# Designing a minibinder around a methyltransferase arginine

An arginine on a target helix, set among small alanines and glycines, is the most distinctive residue of this site. The target is a bacterial methylated-DNA--[protein]-cysteine S-methyltransferase, and the binder is a helical minibinder of 79 residues.

Target sequence: MLNCASLFESGLGIGVVQANGLGVCRVHLPVSDGSYLREFGDVPSSALTQRVAEMLKLYFKGERQAFDDIPVDLSAVTPFRRRMLELIRAVPFGEVWTYGQVAKAAGVPGAARAVGGAMAANPIPVIIPCHRVVAGDGRLTGFSAPGGIASKEYLLRVEHVEFKGQRIFLKK

Starting binder: MTEEEERQIRATFIILDMDRDGEPLGPIEAMLNAEELVELRRGTSDPEAIRLIEAAARRLLERARPEDRPFVRAILARQ

The predicted pose of the binder on its target:
């Protein structure tokens, strides 16, 4: 049983944050078709979902938010993927890491596809910022949310990341 | 099957079906995916989830290097 939800507005439409007794457990990136109003409009909110929804509203306007302090529930994620997501959570607003940097930080260099699996398994995008993980040459590779690569590009532009054409400018 | 179980299982299929460069999975990635499937199987009694996990395991063996398959199979046989 889902516990609580709050909606948030953005220039792309309406998104949703859901939370249970352990913390935030799901974020739905904004869509413009009204479906989340119908699905979640009558679900009770909590102080946590209301706070995080306001933070997400401000985030989508381009404002840095301190999501590090938000309790999250990753108990449905496997232990290895949870460890990957916790490393990714440390990537700062407006910065990017490569898949290889995440794999190396996790102690499994050469396992970049495993990082991709954790990213595909992420139930709380933005708060756990998988969009900040990119290919070693700066290409925006697959992202499982609606819109795919376009969604990743949009989030990085919200964060004011610089692009060179279709690639991210990577610091050495 | 819950939404969260589905997400975790489908994340494995995304990796196994992502045919970048046409390369098979190396031994570290094959081992990690096998361990993920064991964890997912341990966490469910839902017949549909079990069926999908077993399908993912068969796909994993296809994507693993032939020389790694006995090792991967041994991991997958864990409870």
């Amino acid at each position: 049983m889902l516990n609580c939800a709050s909606l948030f507005e953005s220039g792309l439409g309406i998104g949703v944050v859901q939370a249970n007794g352990l913390g935030v457990c799901r974020v739905h990136l904004p869509v413009s078709d009204g479906s989340y109003l119908r699905e979640f409009g009558d679900v009770p909110s909590s102080a946590l979902t209301q706070r995080v929804a306001e933070m997400l509203k401000l985030y989508f306007k381009g404002e840095r938010q301190a999501f590090d302090d938000i309790p999250v529930d990753l108990s449905a994620v496997t232990p290895f993927r949870r460890r990957m997501l916790e490393l990714i959570r440390a990537v700062p607003f407006g910065e990017v890491w490569t898949y290889g940097q995440v794999a190396k930080a996790a102690g499994v260099p050469g396992a970049a596809r495993a990082v991709g699996g954790a990213m595909a398994a992420n139930p709380i995008p933005v708060i756990i910022p998988c969009h900040r993980v990119v290919a070693g040459d700066g290409r925006l590779t697959g992202f499982s949310a609606p819109g795919g690569i376009a969604s990743k590009e949009y989030l990085l532009r919200v964060e004011h990341v610089e692009f060179k054409g279709q690639r991210i400018f990577l610091k050495k | 099957m819950t939404e969260e179980e589905e997400r975790q299982i489908r994340a494995t299929f995304i990796i196994l079906d992502m045919d970048r460069d046409g390369e098979p999975l190396g031994p570290i990635e094959a081992m990690l995916n096998a361990e993920e499937l064991v964890e997912l199987r341990r966490g469910t009694s839902d017949p549909e989830a079990i069926r999908l996990i077993e399908a993912a395991a068969r796909r994993l063996l296809e994507r693993a290097r032939p020389e790694d398959r006995p090792f991967v199979r041994a991991i997958l046989a864990r409870q």

That arginine, Arg113, meets the binder's first two helices and the loop between them. The same helices also reach the target's Thr78, Phe80 and Arg81. All structures and outcomes here are computed, not measured. Each mutant is built on and compared with the baseline, the best design so far.

## 1. G26T

What happens when the binder's loop residue Gly26 becomes threonine?

Prediction: G26T is predicted to strengthen binding and joins the baseline. Glycine has no consistent partner, whereas threonine hydrogen-bonds to the backbone of target Gly110. Binder Pro24 also gains a backbone hydrogen bond to target Arg113, and binder Ile28 settles against target Ala111, suggesting a better seated loop.

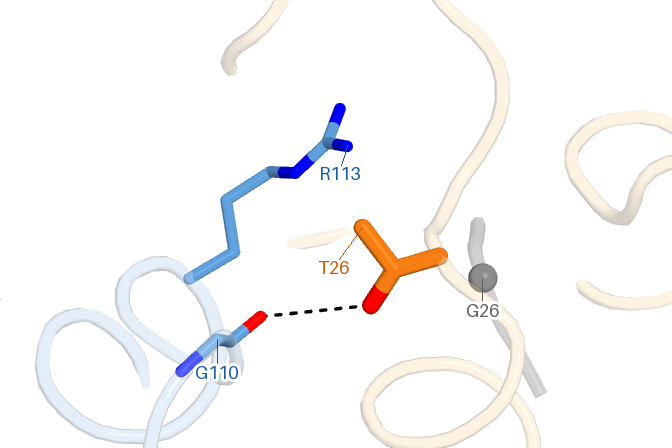
G26T beside target Gly110 and Arg113, with the old side chain gray, the new one orange and target residues blue. Throughout, dashed lines are the polar contacts of just the one model drawn; the text counts only contacts that most of the models share.

## 2. L25D

Can aspartate replace Leu25 in the same loop?

Prediction: Binding is predicted to weaken sharply. Leucine rests against target Arg113, and the mutant cannot be docked reliably. Although aspartate offers an opposite charge, this position probably needs nonpolar contact with the arginine's long side chain.

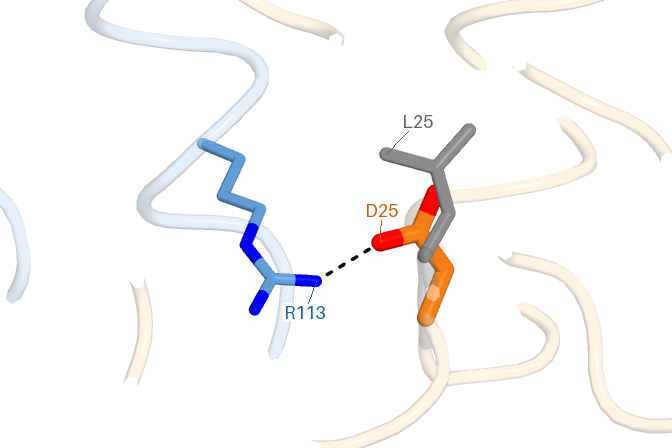
L25D beside target Arg113.

## 3. E23W

What does tryptophan do in place of the binder's Glu23?

Prediction: Modelled binding stays about the same, and the baseline keeps Glu23. A backbone hydrogen bond from this loop position to target Arg113 gives way to a glancing contact, so the bond appears dispensable.

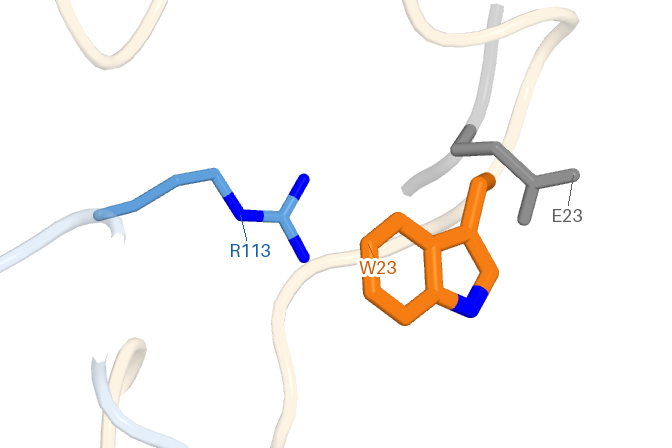
E23W beside target Arg113.

## 4. R7S/L32E

What if binder Arg7 in helix 1 becomes serine and Leu32 in helix 2 becomes glutamate?

Prediction: The pair is predicted to weaken binding greatly. In the baseline, Arg7 lies against target Ala121 and Pro123, despite the like charge of target Arg26 nearby, while Leu32 meets target Phe80 and Val108. The mutant has no dependable placement. Lost packing or a charge on a hydrophobic patch could be responsible.

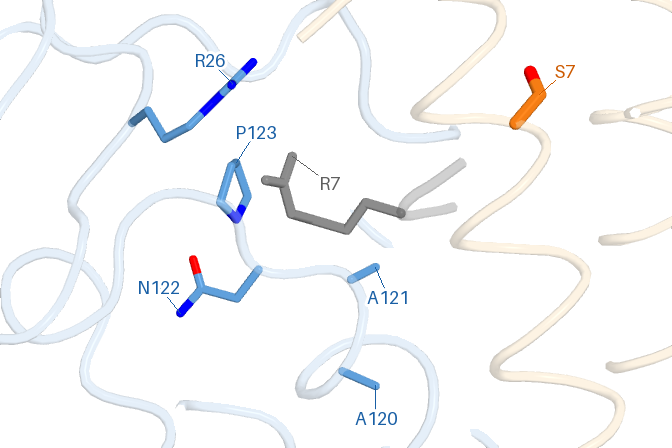
R7S overlaid on the baseline pose, with target Arg26, Ala120, Ala121, Asn122 and Pro123.

## 5. P24E

How does the binder's loop respond to glutamate at Pro24?

Prediction: This edit is predicted to weaken binding severely, leaving the bound arrangement uncertain. Proline's contact with target Arg113 is a backbone hydrogen bond, which glutamate could also make in principle. Its rigid ring may therefore matter for shaping the loop.

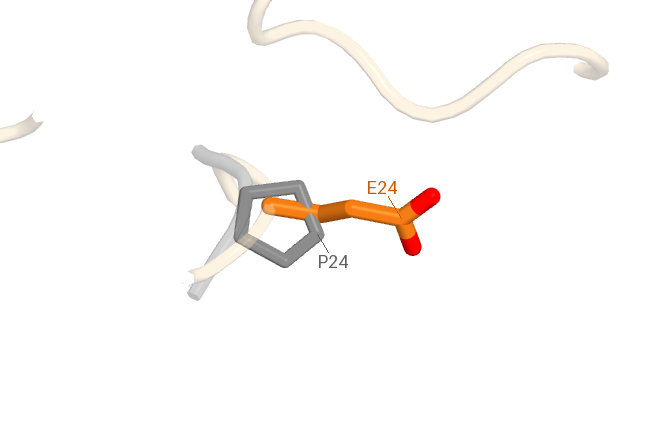
P24E overlaid on the baseline pose, with no target residue near enough to draw.

## 6. Q8V

Can valine stand in for Gln8 in binder helix 1?

Prediction: Q8V is predicted to weaken binding greatly. Glutamine touches target Val77 and hydrogen-bonds to target Arg81 and the Ala121 backbone. With valine, no convincing complex emerges, plausibly because it lacks both the reach and the polar amide.

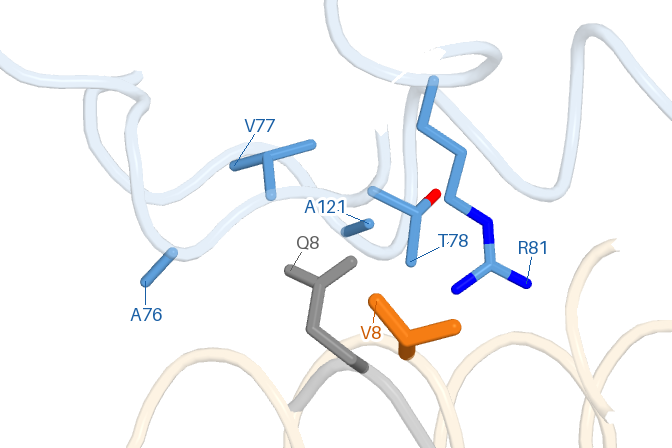
Q8V overlaid on the baseline pose, with target Val77, Arg81 and Ala121.

## 7. D19S/L32H

What follows from serine at binder Asp19 together with histidine at Leu32?

Prediction: A large weakening of binding is predicted, with no trustworthy pose. The edits remove the loop aspartate's salt bridge to target Arg113 and put a polar ring where leucine meets target Phe80 and Val108. Both polar replacements of Leu32 fare badly, but each has a companion edit that may share the blame.

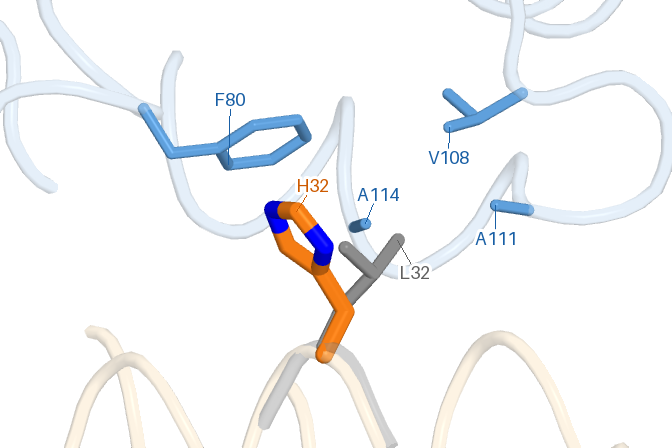
L32H overlaid on the baseline pose, with target Phe80, Val108, Ala111 and Ala114.

## 8. P24E/E36F

What if P24E comes with phenylalanine at Glu36 in binder helix 2?

Prediction: Together they are predicted to weaken binding sharply. Glu36 hydrogen-bonds to target Thr78 and forms a salt bridge with target Arg81, neither of which phenylalanine can do. The mutant finds no reliable position, but P24E alone has that effect, so the cost of E36F is unknown.

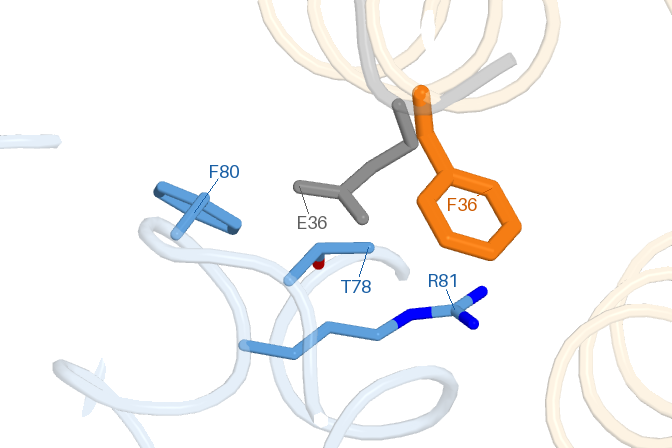
E36F beside target Thr78, Phe80 and Arg81.

## 9. R63A

Does it matter if Arg63 in binder helix 3 becomes alanine?

Prediction: Computed binding is essentially unchanged, so Arg63 stays. Alanine removes a positive charge near target Arg113 and makes no lasting contact, while binder Gln8 loses a hydrogen bond to target Arg81. These changes may offset each other, or both may be minor.

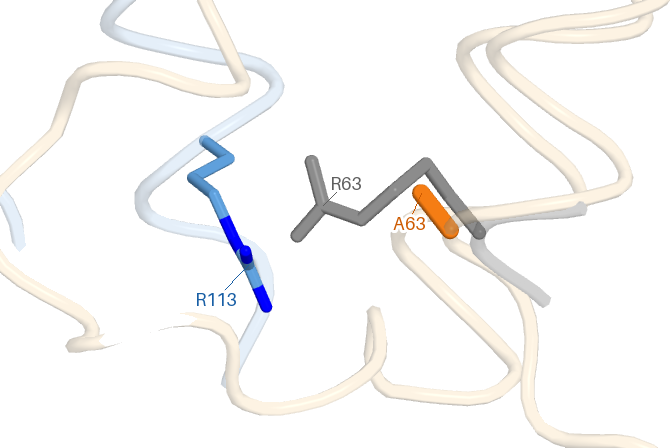
R63A beside target Arg113.

## 10. I28L

What comes of swapping Ile28 in binder helix 2 for its isomer, leucine?

Prediction: Little change in binding is expected, and Ile28 is retained. Leucine keeps the contact with target Ala111 and also reaches target Val108. Either hydrophobic shape seems adequate.

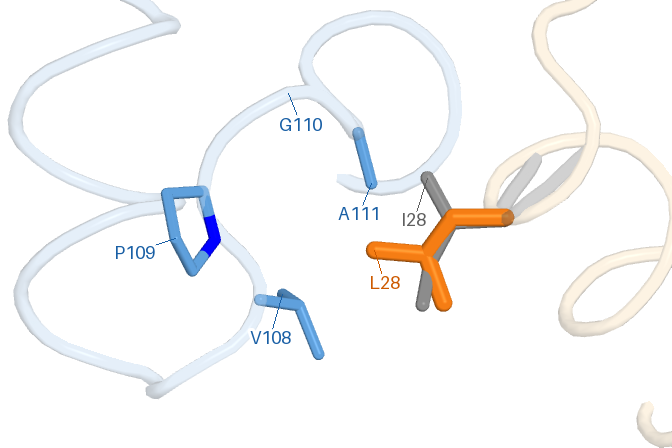
I28L beside target Val108, Pro109, Gly110 and Ala111.

## 11. E39I/Q79M

How does the binder fare with isoleucine at Glu39 in helix 2 and methionine at its terminal Gln79?

Prediction: This mutant is predicted to strengthen binding, and both edits enter the baseline. Glu39 grazes target Pro79, and isoleucine grazes target Thr78 as well. Binder position 79 has no consistent partner either way. Elsewhere, target Val108 trades binder Leu32 for Ile28, binder Glu36 loses contact with target Phe80, and binder Arg20 nears target Arg113. These shifts do not clearly explain the gain or assign it to either edit.

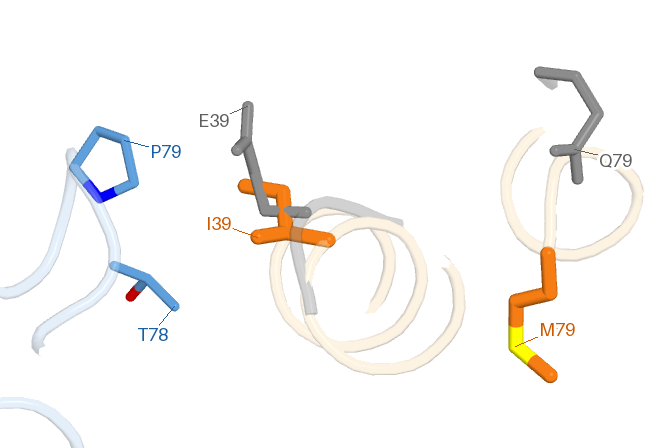
E39I/Q79M, with target Thr78 and Pro79.

## 12. Q8W/L25Y

What do aromatic rings do at binder Gln8 and Leu25?

Prediction: They are predicted to weaken binding greatly, and no credible docking results. Tryptophan may be too bulky for glutamine's place among target Val77, Arg81 and Ala121, while tyrosine replaces the leucine lying on target Arg113. This mutant cannot separate the effects.

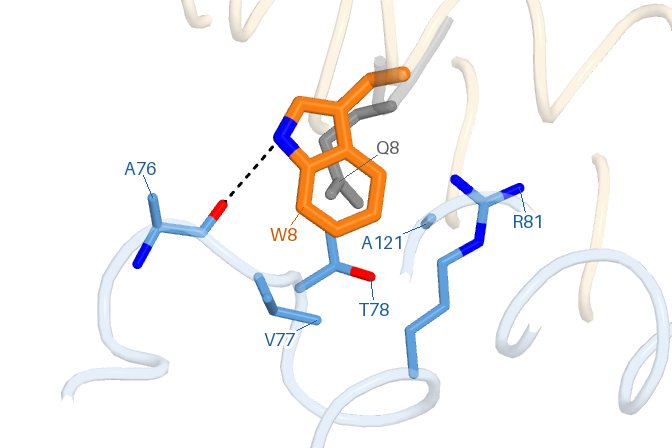
Q8W beside target Val77, Arg81 and Ala121.

## 13. E29S

What happens when Glu29 in binder helix 2 shortens to serine?

Prediction: Binding is predicted to weaken drastically. Glutamate forms a salt bridge with target Arg113 and hydrogen-bonds to the backbone of target Ala112 and Arg113, at the start of a helix, where negative charge is generally welcome. Serine lacks that charge and length, which probably explains why the mutant has no settled pose.

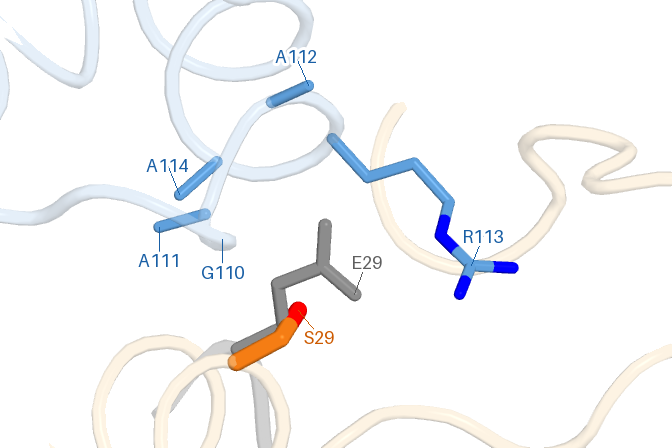
E29S overlaid on the baseline pose, with target Gly110 through Ala114.

## 14. I15G

What if Ile15 in binder helix 1 becomes glycine?

Prediction: I15G is predicted to strengthen binding greatly and is carried forward. Isoleucine presses on target Arg113 and Gly117, whereas glycine only brushes these and Gly116. Meanwhile, binder Ile28 gains contact with target Gly110, and binder Leu32 with target Val108 and Ala114. Glycine usually destabilizes helices, but removing bulk here may let the surrounding surfaces fit more closely.

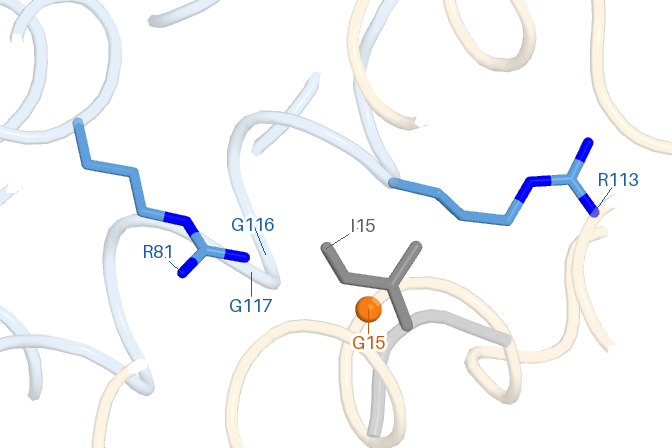
I15G beside target Arg81, Arg113, Gly116 and Gly117.

## 15. E3Q/G15I

How does binder helix 1 respond to glutamine at Glu3 with isoleucine back at position 15?

Prediction: The combination is predicted to weaken binding sharply. Glu3's salt bridge to target Arg26 disappears, and Ile15 again presses on the target helix. Binder Ile14 and Met18 lose their respective contacts with target Ala120 and Tyr99. Reversing I15G could account for much of this, leaving the share of E3Q uncertain.

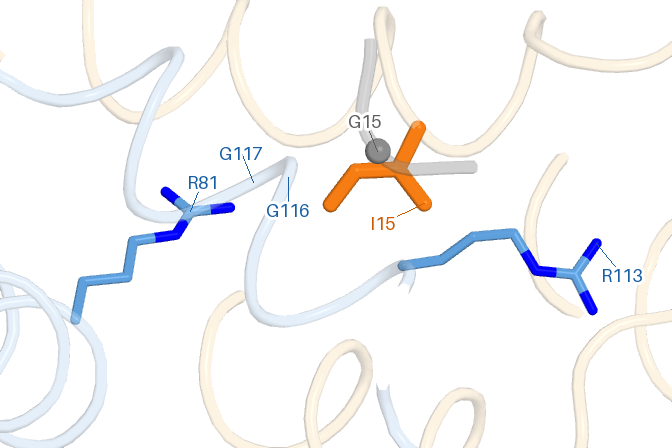
G15I beside target Arg81, Arg113, Gly116 and Gly117.

## 16. G15L/M18Y

What about leucine at binder Gly15, with tyrosine at the loop's Met18?

Prediction: Binding is predicted to weaken by a wide margin. Leu15 meets target Arg113, Gly117 and Phe143. Tyr18 also meets Phe143, giving up methionine's contacts with target Tyr99 and Arg113. Crowding at position 15 again fits the result, though M18Y may contribute.

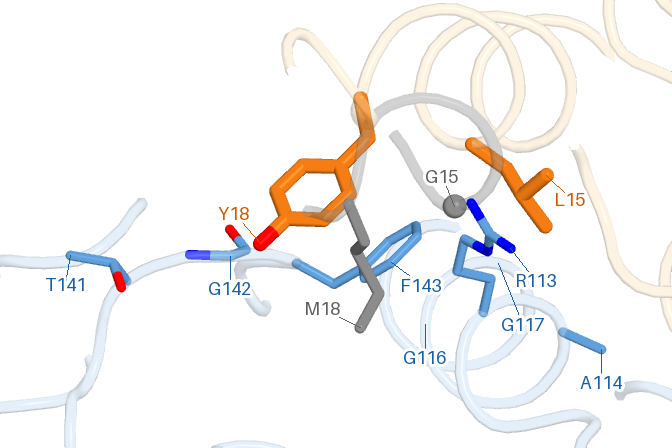
G15L/M18Y beside target Arg113, Gly116, Gly117 and Phe143.

## 17. L25Y

How does tyrosine at binder Leu25 fare on its own?

Prediction: L25Y is predicted to weaken binding. Tyrosine still lies against target Arg113, but binder Leu32 loses contact with target Val108. The ring seems to supply packing that aspartate cannot, while fitting less well than leucine.

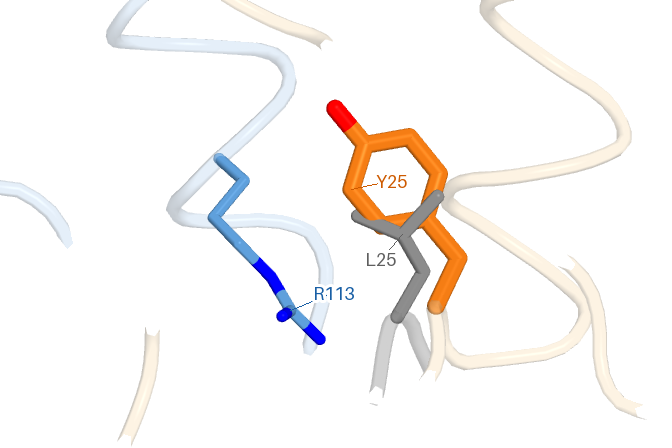
L25Y beside target Arg113.

## What this target wants

The best design is mutant 14, which carries I15G/G26T/E39I/Q79M and is predicted to bind far more strongly than the start, with a confidently modelled interface.

Final binder: MTEEEERQIRATFIGLDMDRDGEPLTPIEAMLNAEELVILRRGTSDPEAIRLIEAAARRLLERARPEDRPFVRAILARM

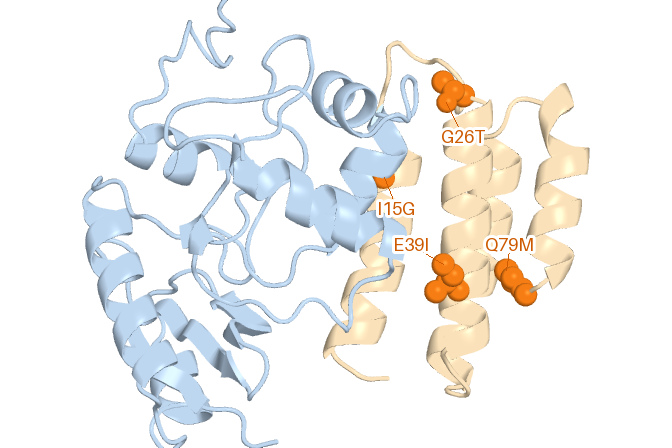
The final complex, with the target pale blue, the binder pale orange and side chains that differ from the start as orange spheres.

The predictions favor surrounding target Arg113 with complementary chemistry: glutamate at binder position 29, leucine at 25 and proline at 24, with threonine at 26 bonding to the nearby target backbone. Opposite target Gly116 and Gly117, they favor glycine at binder position 15.

Near target Arg81, the models prefer the polar reach of binder Gln8. They also retain binder Glu36 for its salt bridge and Leu32 for the hydrophobic patch at target Phe80 and Val108, although neither is tested alone. Binder Ile39 and Met79 are supported only as a pair, while positions 23, 28 and 63 tolerate the replacements tried.

The predictions argue against bulk at binder position 15, aspartate or tyrosine at 25, glutamate at 24, short substitutes for Gln8 or Glu29 and, more tentatively, polar side chains at 32.